The target is a bacterial ABM domain-containing protein.

Target sequence: MIAVIFEVTLADGGRDGYLQRAARLAEQLGTMDGFVSIERFQSLNRPDRLLSLSFWRDEAALAAWRKLESHRMAQAAGRGGLFADYRLRVAAVLRDYGMHDRHQAPPDSLEAHSA

Starting nanobody (the binder, numbered sequentially along its chain): QVQLQESGGGLVAAGGSLRLSCAASGNKFRLNAMGWYRQAPGKERELVASINNDGRTYYADSVKGRFTISRDNAKNTVYLAMASLKPEDTAVYYCAAALVTISGRRELLEPEANYWGQGTQVTVSS

All structures and outcomes below come from computer models, and none has been checked by experiment.

## Variant 1: Leu99Ser + Asn114Met

This pair scored far below the starting design. In the binder's CDR3 loop, Leu99 had rested against target Ala26 and Glu27, while Asn114 hydrogen-bonded to the backbone of Ala23 on the same helix. The variant could not be placed reliably. Serine offers less nonpolar surface and methionine lacks the amide, so either could have been responsible.

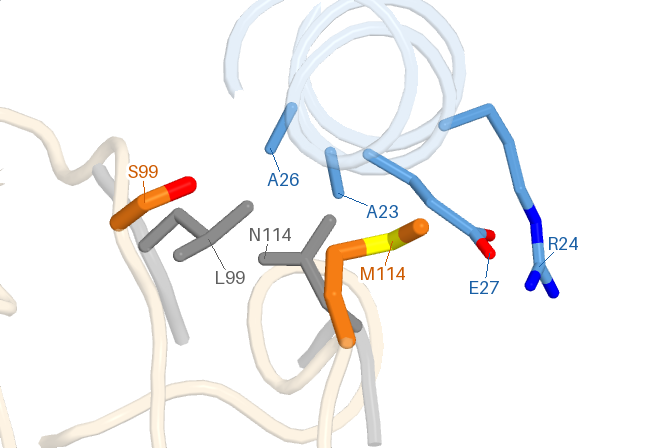
Leu99Ser and Asn114Met near target Ala23, Ala26 and Glu27, with old side chains gray, new ones orange and target residues blue. The close-ups each come from a single predicted structure, whose polar contacts are dashed; the description keeps to bonds found in a majority of the models.

## Variant 2: Ser103His + Asn114Phe

The prediction put this variant far behind. Binder Ser103 had lain against target Glu39 and Phe41, hydrogen-bonding to Glu39 and pairing backbone to backbone with Arg40. No dependable complex emerged. Histidine may have crowded that strand, while phenylalanine could not reproduce the side-chain hydrogen bonding of Asn114.

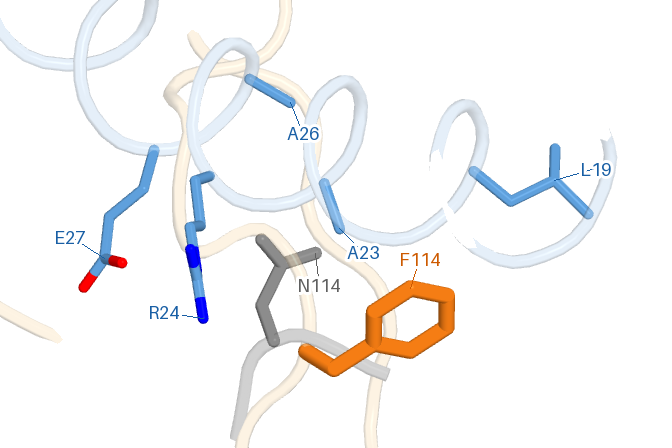
Asn114Phe, overlaid on the earlier design's pose, near target Ala23, Arg24 and Glu27.

## Variant 3: Lys28Phe + Thr101Val

These substitutions were predicted to be harmful. Binder Lys28, in CDR1, had only grazed target Gly30, as Thr101 had grazed Arg40. Both positions became more hydrophobic and the binding arrangement became uncertain, a result those faint contacts did not explain.

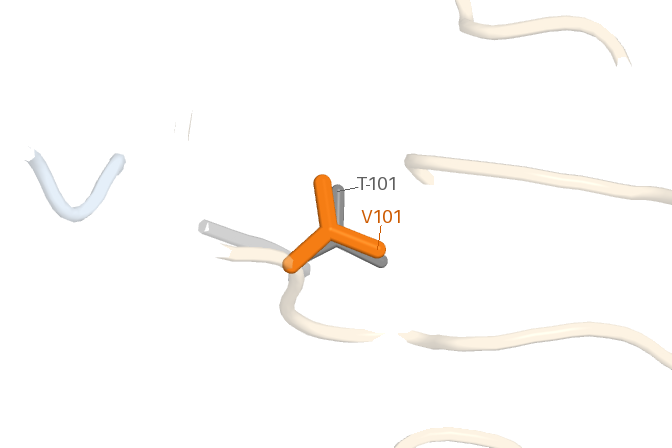
Thr101Val, with no target residue close enough to be drawn.

## Variant 4: Glu112Ala

This substitution was predicted to weaken binding greatly. Binder Glu112 had leaned on target Leu19, and with alanine the model found no convincing placement. Glutamate's methylene groups can cover a nonpolar neighbor, so the loss may have reflected reach as well as charge.

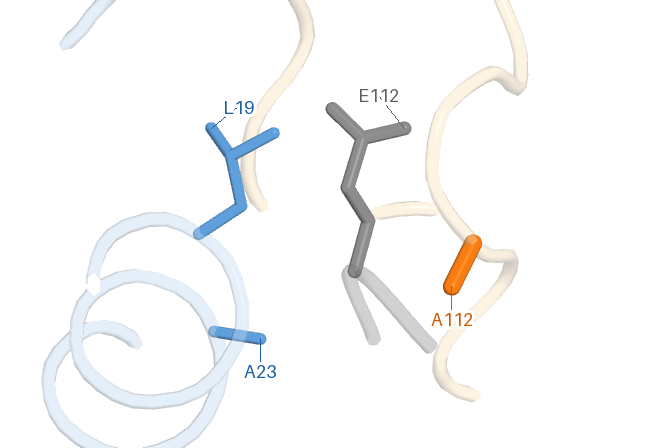
Glu112Ala beside target Leu19 and Ala23.

## Variant 5: Leu99Lys + Ile102Gln

The variant fell far below the current lead, still the starting design. Binder Leu99 had covered target Ala26 and Glu27, and Ile102 had met Leu19. With both made polar, the docking was unreliable. Any attraction between lysine and target Glu27 apparently failed to offset the lost hydrophobic packing.

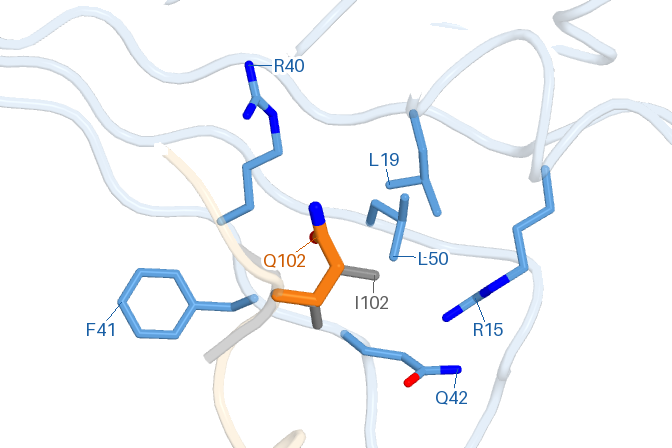
Ile102Gln, overlaid on the earlier design's pose, near target Leu19, Arg40, Phe41 and Gln42.

## Variant 6: Leu99Arg + Tyr115Gly

This combination was predicted to be very harmful and left the complex poorly defined. Binder Leu99 and Tyr115 had both pressed against target Glu27. Arginine put a long, charged group in place of compact leucine, while glycine removed the ring and may have loosened the loop.

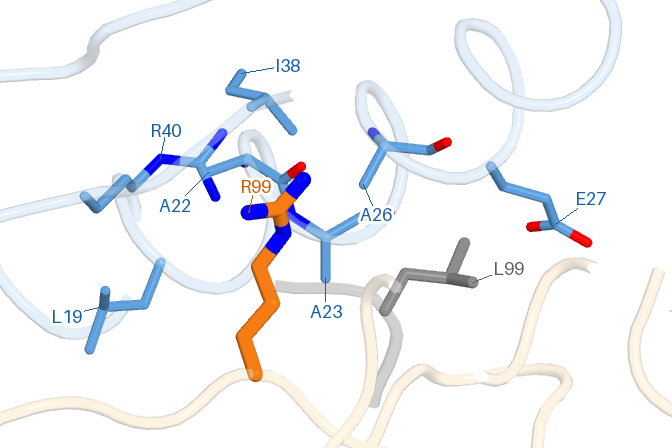
Leu99Arg, overlaid on the earlier design's pose, near target Ala26, Glu27, Ile38 and Arg40.

## Variant 7: Ser103Asp

Aspartate came out behind in the prediction, with no trustworthy binding geometry. Binder Ser103 had hydrogen-bonded to target Glu39. A carboxylate there would normally be unable to donate a hydrogen bond and would probably repel the glutamate.

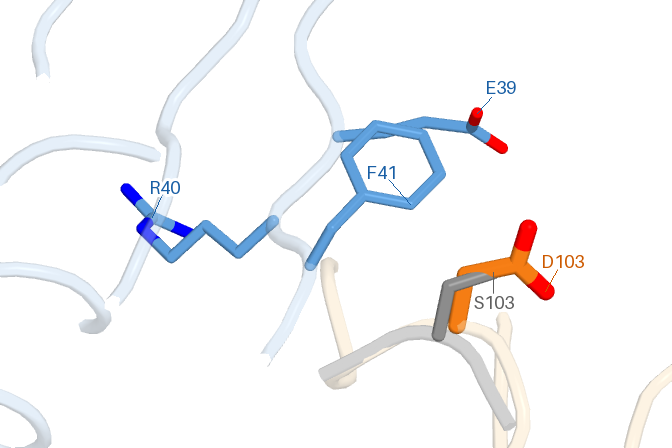
Ser103Asp beside target Glu39, Arg40 and Phe41.

## Variant 8: Phe29Tyr + Leu109Tyr

This pair scored above the starting design and became the current lead. Binder Phe29 had touched target Gly30 and Phe35, whereas Tyr29 kept only Gly30. Position 109 traded a glancing contact with target Leu19 for one with Arg15.

Elsewhere, binder Glu112 gained a salt bridge to target Arg40, Asn114 gained a hydrogen bond to target Glu27, and Val100 lost its packing against target Ala26. The benefit may therefore have been indirect, and neither tyrosine could be credited alone.

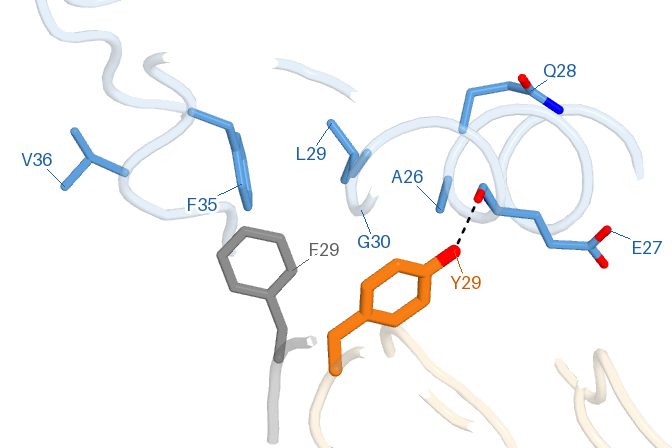
Phe29Tyr near target Leu29, Gly30 and Phe35.

## Variant 9: Tyr29Asp + Ala113Ile

The variant came out ahead in the prediction and was carried forward. Binder Tyr29 had rested on target Gly30, but Asp29 made no lasting contact. Binder Ala113 had made none either, whereas Ile113 hydrogen-bonded through its backbone to target Arg24.

Binder Arg30 also settled against target Leu29, and the Glu112 salt bridge disappeared. Branched isoleucine may have steadied the loop, although its effect was not separated from that of the aspartate.

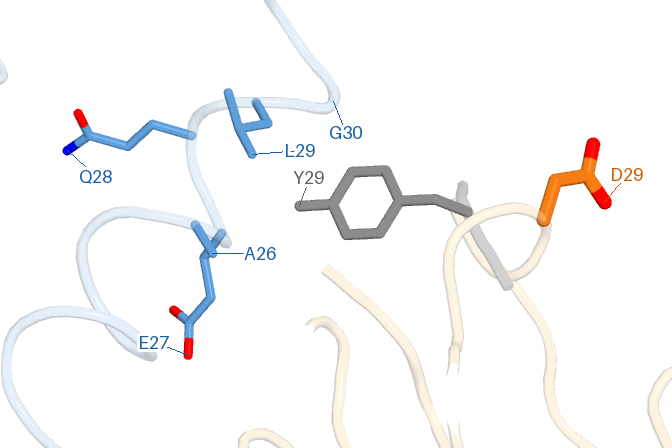
Tyr29Asp near target Glu27, Leu29 and Gly30.

## Variant 10: Glu112Trp + Tyr115Lys

Together these were predicted to weaken binding sharply. Binder Glu112 had still lain against target Leu19, while Tyr115 by then only brushed Glu27. No clear bound arrangement remained. Tryptophan may have been too bulky beside the helix, though the lysine could also have contributed.

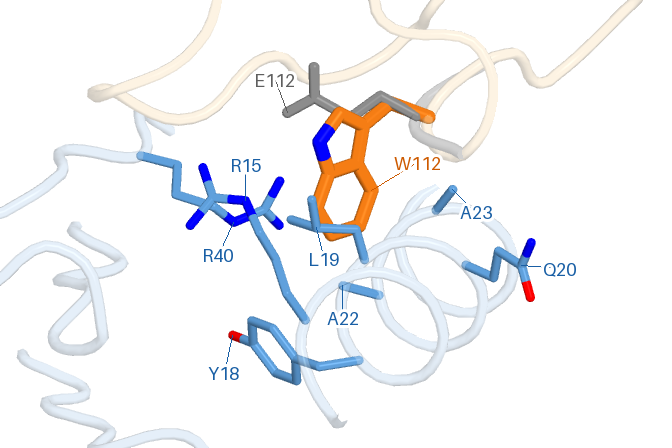
Glu112Trp, overlaid on the earlier design's pose, near target Leu19, Ala23 and Arg40.

## Variant 11: Asn32Gln

This CDR1 substitution was predicted to be helpful and was kept in the current lead. Binder Asn32 had made no persistent contact, whereas Gln32 hydrogen-bonded to the backbone of target Ile38. The extra methylene probably let the same amide chemistry reach the strand.

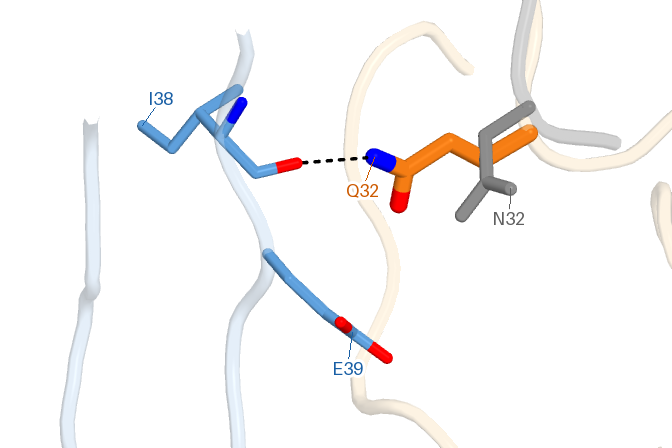
Asn32Gln beside target Ile38 and Glu39.

## Variant 12: Arg105Pro + Ile113Tyr

The pair scored far below the current lead, without a credible complex. Binder Arg105 had hydrogen-bonded to target Gln42 despite lying near the like-charged Arg15, and Ile113 had provided the backbone bond to target Arg24. Proline relieved the charge proximity but removed a donor and restricted the backbone. Tyrosine may also have disturbed the loop.

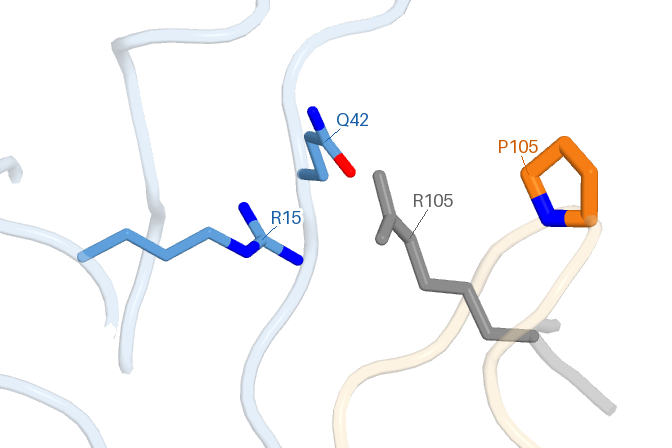
Arg105Pro near target Arg15 and Gln42.

## Variant 13: Arg105Leu + Asn114Asp

A large loss in binding was predicted, and the binder's placement became doubtful. Leucine could not replace the hydrogen bond from binder Arg105 to target Gln42. Binder Asn114 had bonded to both the target Ala23 backbone and Glu27, partners poorly suited to aspartate.

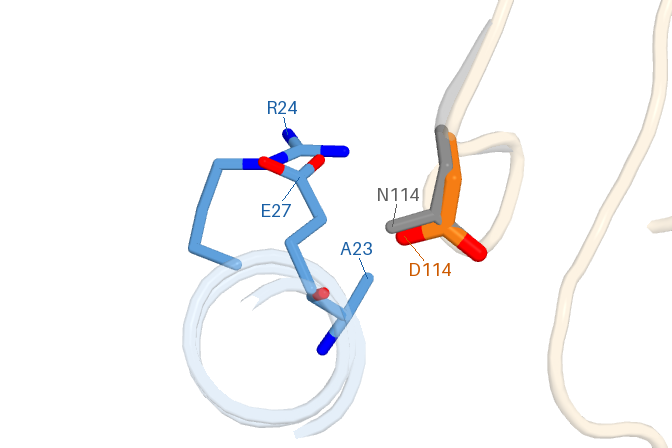
Asn114Asp, overlaid on the earlier design's pose, near target Ala23, Arg24 and Glu27.

## Variant 14: Asn114Asp

On its own, this substitution also came out far behind, again with no reliable placement. It was thus sufficient for a large predicted loss, leaving the effect of Arg105Leu unresolved. Aspartate matches asparagine in size, so the likely causes were the missing amide donor and a negative charge beside target Glu27.

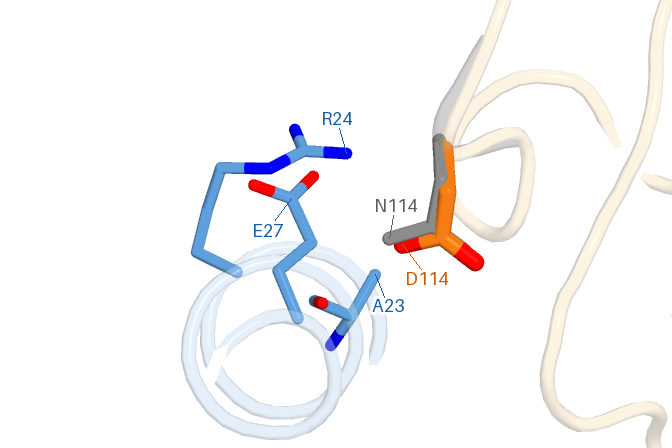
Asn114Asp alone, overlaid on the earlier design's pose, beside target Ala23, Arg24 and Glu27.

## Variant 15: Glu112Thr + Asn114Trp

These substitutions were predicted to be strongly harmful, and the model settled on no firm complex. Threonine shortened the binder side chain that had met target Leu19. Tryptophan put a large ring where a small amide had linked target Ala23 and Glu27. Either could have unseated the loop.

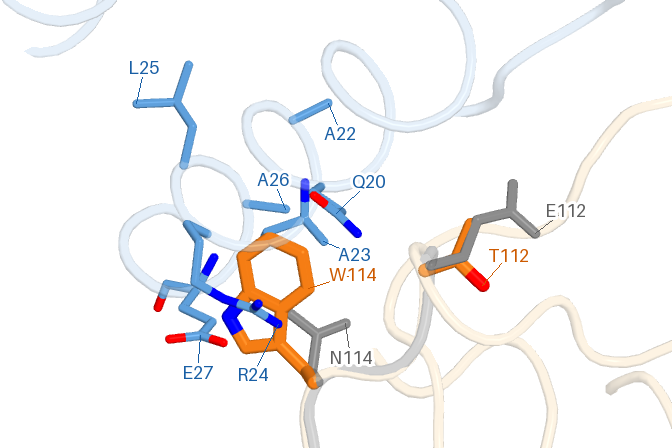
Glu112Thr and Asn114Trp, overlaid on the earlier design's pose, near target Gln20, Ala23 and Glu27.

## Variant 16: Thr101Trp + Ile102Leu

This variant scored far below the current lead. Binder Thr101 had skimmed target Arg40, and the much larger tryptophan merely skimmed Glu39 and Arg40. Binder Ile102 had by then spanned target Arg40, Phe41 and Gln42, but leucine retained only Arg40. Binder Gln32 also lost its bond to target Ile38. Added bulk or altered branching may have shifted the binder along the strand.

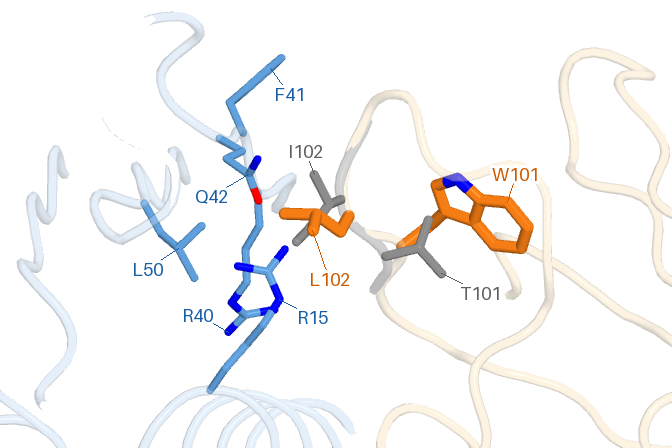
Thr101Trp and Ile102Leu near target Arg40, Phe41 and Gln42.

## The resulting design

Variant 11 was the best overall. It carried Phe29Asp + Asn32Gln + Leu109Tyr + Ala113Ile, scored far above the starting design and had a confidently predicted interface.

Final sequence: QVQLQESGGGLVAAGGSLRLSCAASGNKDRLQAMGWYRQAPGKERELVASINNDGRTYYADSVKGRFTISRDNAKNTVYLAMASLKPEDTAVYYCAAALVTISGRRELYEPEINYWGQGTQVTVSS

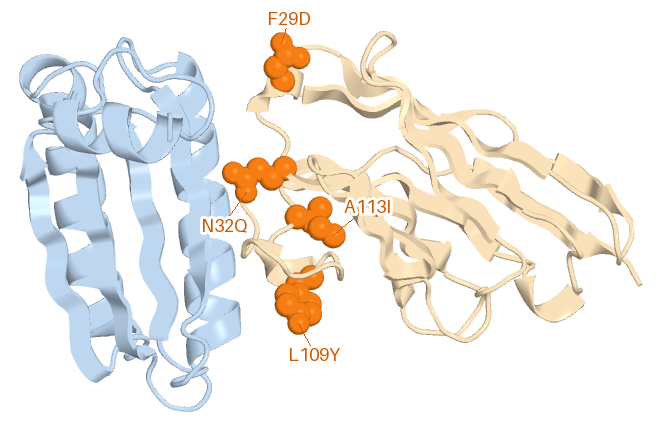
The final complex, with the target pale blue, the binder pale orange and side chains that differ from the start as orange spheres.

## What the target wants from a binder

The predictions favor a CDR3 that grips both a helix and a strand of the target. On the helix, they favor a small amide at binder position 114 for target Ala23 and Glu27, and glutamate at 112 against target Leu19. Binder Leu99 supplied nonpolar cover for target Ala26 and Glu27, Pro111 met target Asp16 and Gln20, and the Ile113 backbone engaged target Arg24.

On the strand, they favor a small hydroxyl at binder position 103 for target Glu39, with backbone pairing to Arg40, and glutamine at 32 to reach the target Ile38 backbone. The branched hydrophobic side chains of binder Val100 and Ile102 covered target Ile38 and Arg40 to Gln42, while binder Arg105 bonded to Gln42. At the edge, binder Arg30 rested on target Gly30 and Phe35, and position 29 needed no aromatic ring.

The predictions argue most directly against aspartate at binder positions 103 and 114, both beside target glutamates, and against trimming Glu112 to alanine. Polar replacements at 99 and 102 and bulky rings at 101, 103, 112 and 114 also fared badly, but only in pairs, so those cautions are less certain.